# Side-chain changes in a nanobody against ferredoxin

Target, ferredoxin from Eubacteriales: MKTLAELAEIREKNKNKIALRHGLNNIRIVVGMGTCGIAAGARDVLGTFVDEINGTDLIETVTVTQSGCMGDCENEPVVQIIMPEKETVTYVHMNADKAKEVVSQHIKGGCPVAEYMKK

Starting nanobody, numbered sequentially along the chain: QVQLVESGGGLVQPGGSLRLSCAASGFTSDDYVMYWVRQAPGKGPEWLSHMLSFRPSAKYTDSVKGRFTISRDNAKNTLYLQMNSLKPDDTAVYYCVAYDLGTADVSYWGQGTQVTVSS

Every structure and binding outcome here is a prediction; nothing is measured.

## Y35F + K59A

The first candidate, Y35F + K59A, is predicted to be tolerated, and the starting design remains the template, the best design so far. In CDR1, F35 keeps tyrosine's contact with target N54 and adds target I59. In CDR2, A59 gives up lysine's contact with target D51. Neither the hydroxyl nor the positive charge appears essential.

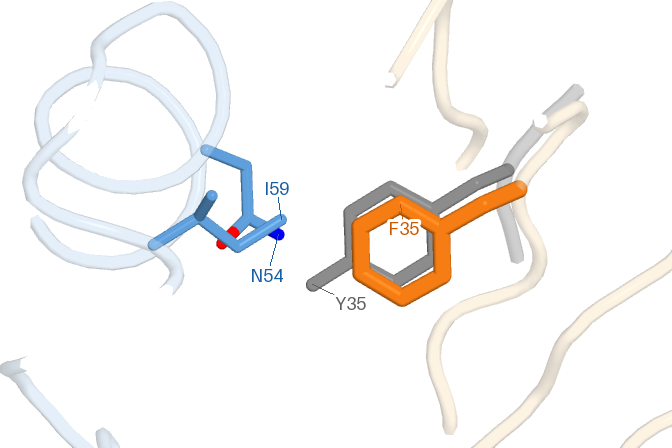
Y35F beside target N54 and I59, with the old side chain gray, the new one orange and target residues blue. In every panel, a dashed line is a polar contact in that particular model; the discussion ignores those that don't recur across predictions.

## V33L + H50N + F54Y + L101R

Computed binding goes down sharply with V33L + H50N + F54Y + L101R. No reliable pose emerges, so only the old contacts offer clues. The template's V33, F54 and L101 cover a target helix around L46, G47 and V50, while its H50 hydrogen-bonds to target D51. Arginine may suit that nonpolar surface poorly, but no change is isolated.

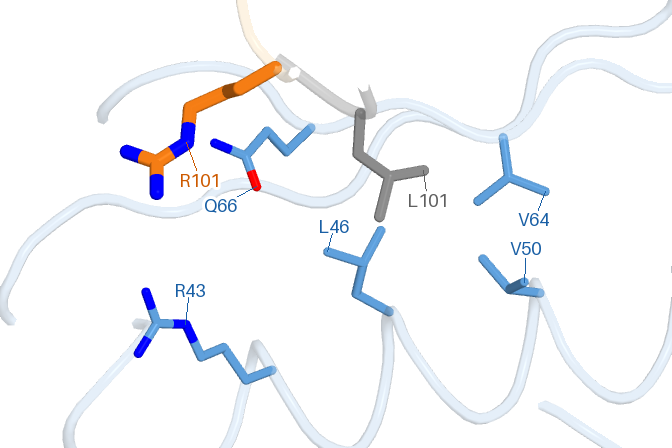
L101R laid onto the template's pose, near target R43, L46, V50, V64 and Q66.

## K59Y

K59Y alone leaves predicted affinity about level and is not kept. The tyrosine trades contact with target D51 for a backbone hydrogen bond to target G55, and the binder gains hydrogen bonds elsewhere, to target E60 and R21. Additional contacts evidently need not improve a design.

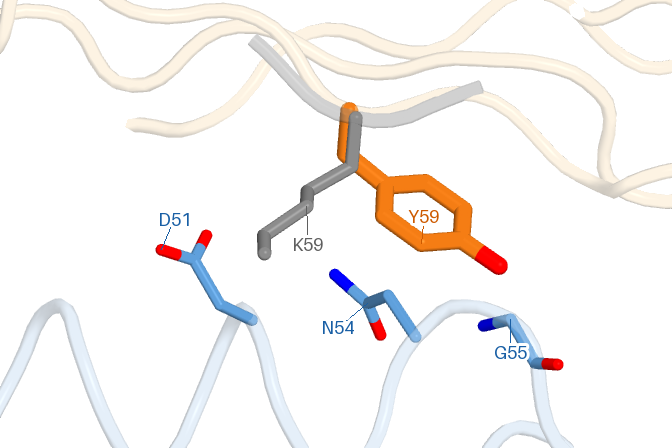
K59Y with target D51, N54 and G55.

## S29L + Y99T + G102E + V106L

The candidate S29L + Y99T + G102E + V106L is expected to be a weaker binder. In CDR3, T99 loses tyrosine's hydrogen bond to the backbone of target V64, and L106 only grazes target I18, where valine rests firmly. Binder D31 also loses its salt bridge to target R43. These losses may add up, while L29 and E102 make little or no contact.

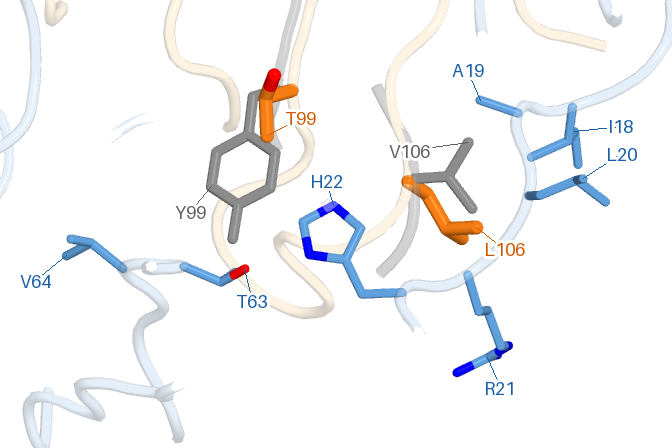
V106L and Y99T near target I18 through H22, T63 and V64.

## R55Y + D105N

R55Y + D105N is predicted to be damaging. The template's R55, in CDR2, forms salt bridges with D44 and D51 on the target helix and hydrogen-bonds to its backbone. Uncharged tyrosine merely brushes those acids. Binder position 105 has little contact either way, so losing the arginine is the likelier cause.

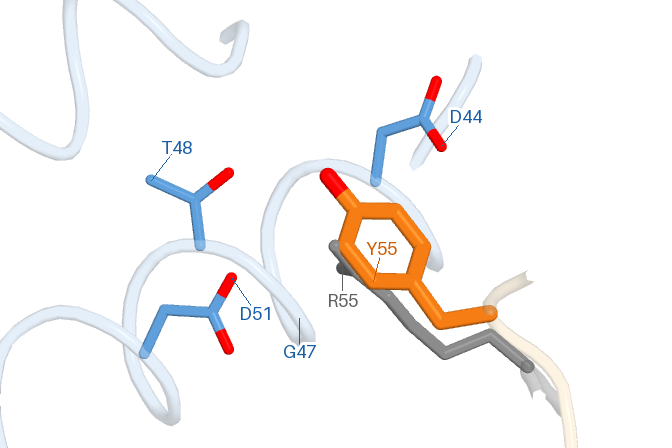
R55Y with target D44, G47, T48 and D51.

## K59Y + G102E + T103N + V106Y

With K59Y + G102E + T103N + V106Y, computed binding goes up, and this candidate becomes the template. The broad ring of Y106 spreads over K17, I18 and A19 of a target strand, and binder D105 and S107 gain backbone hydrogen bonds to that strand. E102 settles against target Q66, Y59 touches target D51, and N103 has no lasting contact. Since K59Y alone makes little difference, a better seated CDR3 is a plausible explanation.

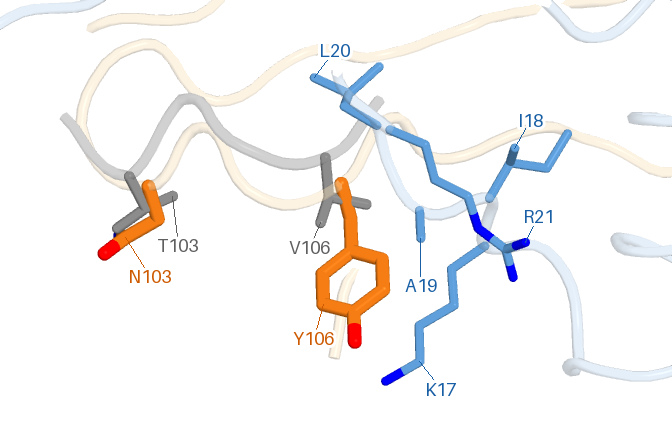
V106Y and T103N with target K17 through R21.

## L52F

Predicted affinity is lower for L52F. Leucine at this CDR2 position lies against target G47 and V50; phenylalanine keeps both and reaches target D51. No lost contact explains the decline, although a rigid ring may fit less comfortably this close to the helix.

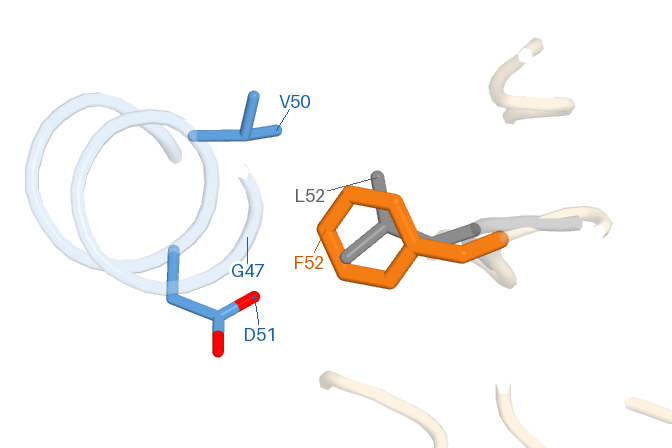
L52F against target G47, V50 and D51.

## Y99L + L101H

Y99L + L101H is expected to be a much weaker binder, and its placement on the target is uncertain. Leucine cannot supply the side-chain hydrogen bond that Y99 makes to target V64. Histidine brings a polar ring to where L101 meets target L46, beside the binder's backbone hydrogen bonds to target T65 and Q66. Either change could unsettle CDR3.

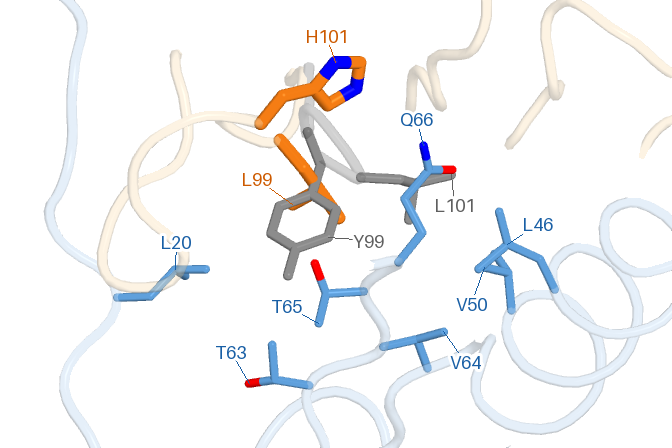
L101H and Y99L laid onto the template's pose, near target L20, L46, V50 and T63 through Q66.

## Y35V + L52F + R55N + L101E

The combination Y35V + L52F + R55N + L101E is predicted to be severely damaging. The model finds no dependable pose. N55 cannot reproduce arginine's salt bridge to target D51, E101 replaces the nonpolar partner of target L46 with a charge, and L52F is already unfavorable alone. Their shares cannot be separated.

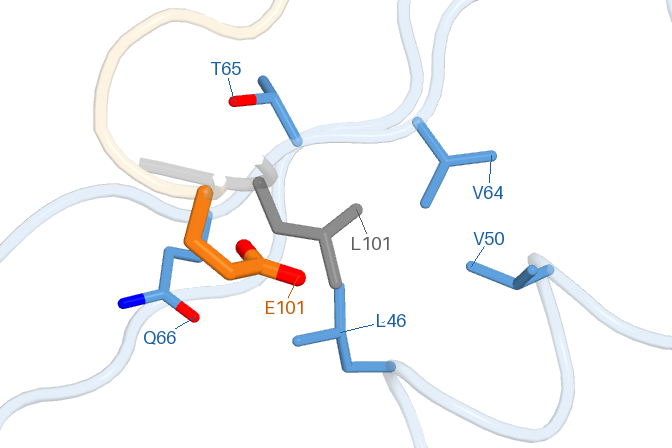
L101E laid onto the template's pose, near target L46, V50 and V64 through Q66.

## H50F + Y59V + L101E + Y106R

Computed binding goes down for H50F + Y59V + L101E + Y106R. The binder shifts to a different pose. F50 lacks histidine's hydrogen bonds to target D51 and N54, and V59 also leaves target D51. E101 abandons target L46, its backbone bonding instead to target S67 and G68, while R106 retains only target I18. The new arrangement apparently compensates poorly for the old anchors.

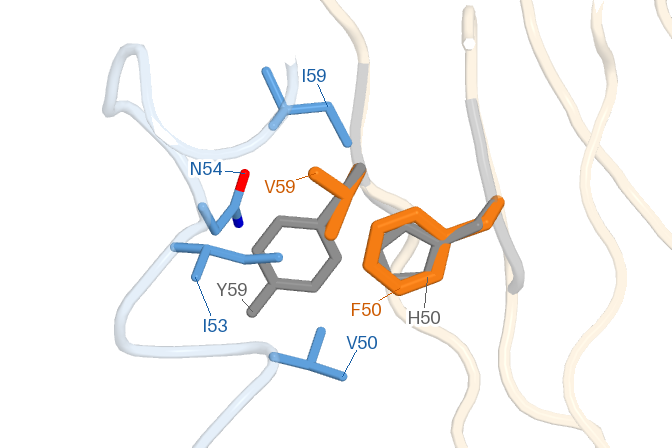
H50F and Y59V near target V50, I53, N54 and I59, with the old binder laid onto the new pose.

## A58G

A58G is predicted to be advantageous and joins the template. Neither residue at this CDR2 position has a stable contact with the target, and binder V33 and R55 each lose some packing, so contacts do not explain the gain. Glycine's backbone freedom might help the loop settle.

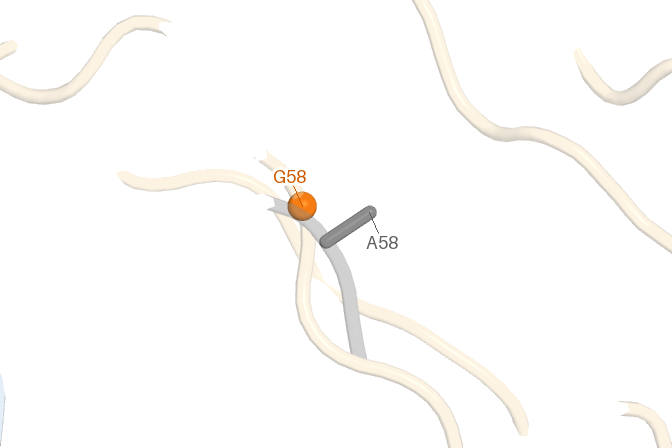
A58G, with no target residue close enough to be drawn.

## F54V

The candidate F54V has lower predicted affinity. The CDR2 phenylalanine spans R43, L46 and G47 on the target helix, whereas valine reaches only R43. Binder R55 regains contact with target G47, but this apparently cannot replace the ring's coverage.

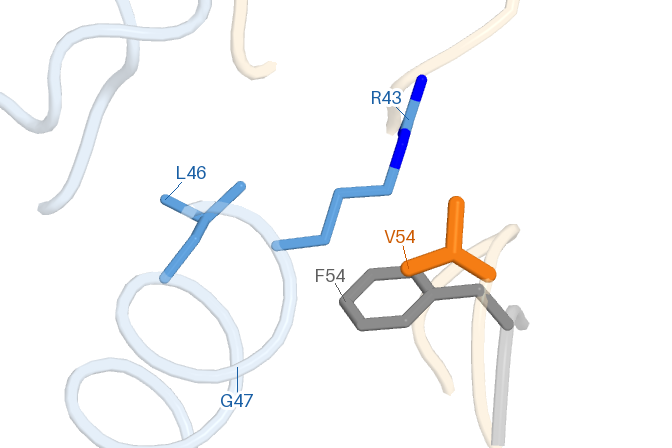
F54V with target R43, L46 and G47.

## Y99I + E102D

Y99I + E102D is expected to be a stronger binder, and both changes enter the template. I99 gives up the hydrogen bond to target V64 and leans on target R21, showing that the bond is dispensable in this setting. The shorter D102 stays against target Q66 and adds a hydrogen bond to it. Either adjustment could account for the gain.

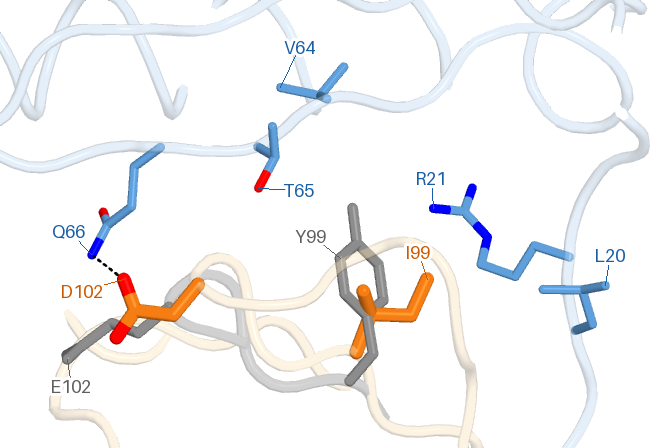
E102D and Y99I near target L20, R21 and V64 through Q66.

## Y35Q + S107D

For Y35Q + S107D, computed binding goes down. In CDR3, D107 keeps serine's backbone pairing with target A19 and adds a salt bridge to target R21. Q35, however, loses the ring's firm contact with target I59, and binder R55 and Y59 lose packing too. An exposed salt bridge competes with water and may be too small a compensation.

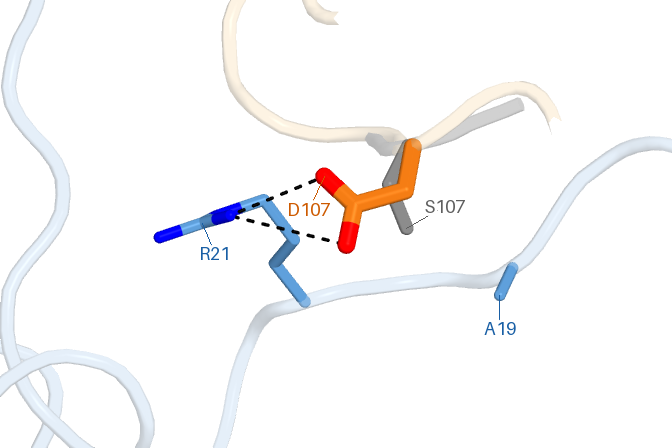
S107D with target A19 and R21.

## I99E + S107I

Predicted affinity is far lower with I99E + S107I. E99 stays against target R21 and forms a salt bridge with it, while I107 preserves the backbone bond to target A19 and adds packing there. The contacts do not explain so large a drop. Stripping water from the glutamate or crowding the strand may carry a cost.

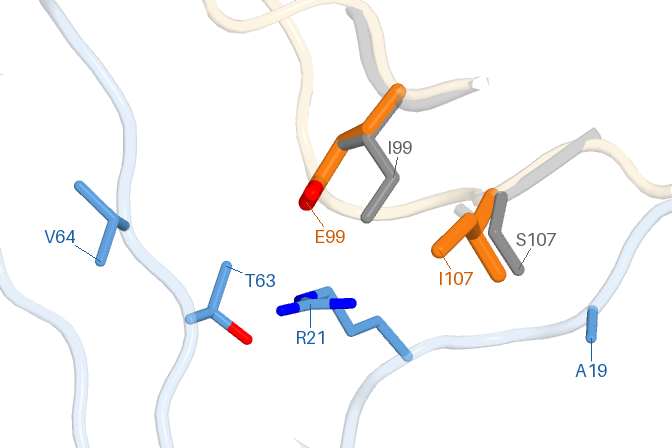
S107I and I99E near target A19, R21, T63 and V64.

## F54L + R55Q + D102H + Y106L

The candidate F54L + R55Q + D102H + Y106L is expected to be a far weaker binder. It yields no trustworthy pose. It removes the rings covering the target's helix and its I18 strand, the salt bridge to target D51, and the aspartate that bonds to target Q66. Weakening several anchors together probably leaves too little to orient the binder.

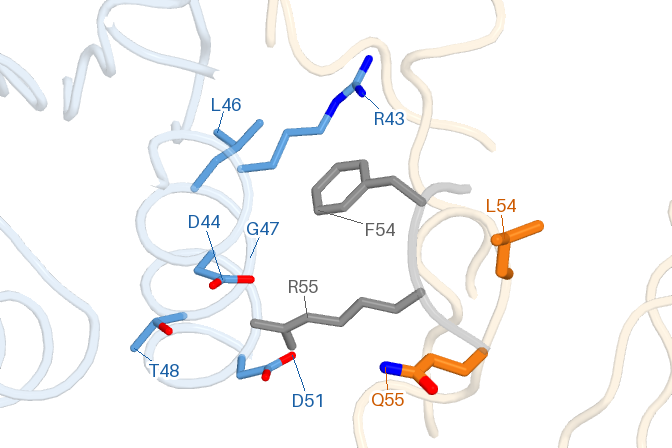
R55Q and F54L laid onto the template's pose, near target R43, D44, L46, G47, T48 and D51.

## L101A

L101A alone is predicted to be highly damaging. Alanine retains the backbone hydrogen bonds to target T65 and Q66 but cannot reach target L46. Binder L52 and F54 also lose part of their hold on the helix. The leucine side chain thus seems to support a shared hydrophobic patch that backbone pairing cannot replace.

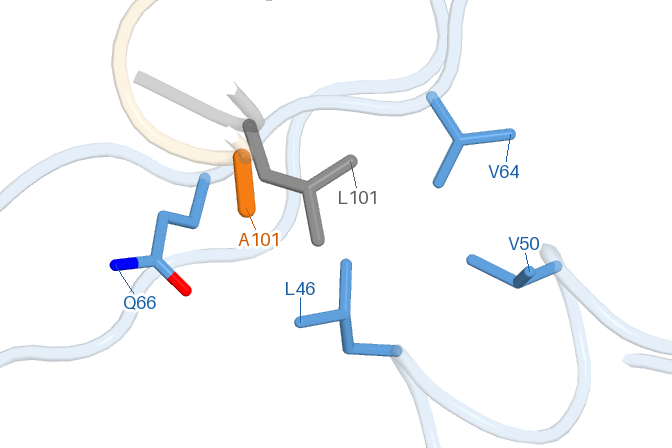
L101A with target L46, V50, V64 and Q66.

## The design as a whole

The best design comes from the Y99I + E102D candidate and differs from the start by A58G + K59Y + Y99I + G102D + T103N + V106Y. Its predicted affinity is far higher than the start's, and its interface is modelled with confidence.

Its sequence: QVQLVESGGGLVQPGGSLRLSCAASGFTSDDYVMYWVRQAPGKGPEWLSHMLSFRPSGYYTDSVKGRFTISRDNAKNTLYLQMNSLKPDDTAVYYCVAIDLDNADYSYWGQGTQVTVSS

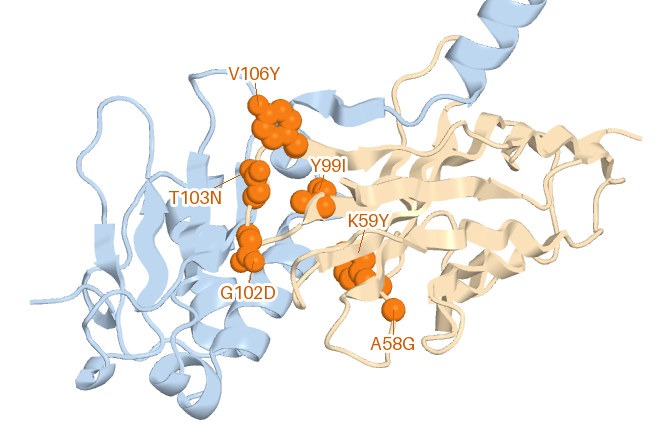
The final complex, with the target pale blue, the binder pale orange and side chains that differ from the start as orange spheres.

## What this ferredoxin wants from a binder

The predictions favor well-fitted hydrophobic cover for target L46, G47 and V50. Single changes give the clearest evidence: leucine is preferred to alanine at binder position 101, phenylalanine to valine at 54, and leucine to phenylalanine at 52. Around this patch, the favored designs keep complementary polar groups, with binder R55 and H50 facing target D51 and binder D31 facing target R43.

Along the target's strands, they pair the CDR3 backbone with Q66 and with the stretch around A19. They also place binder Y106 over target I18, I99 against target R21 and D102 at target Q66, though each arrives with other changes. Glycine is favored at binder position 58 for unclear reasons, while 59 is permissive.

The predictions argue against shrinking binder residues 54 or 101 and, less directly, against a polar side chain at 101 or losing the charge at 55. Neither candidate that adds a salt bridge to target R21 improves computed binding, so a new charge pair is a poor reason to disturb an existing fit.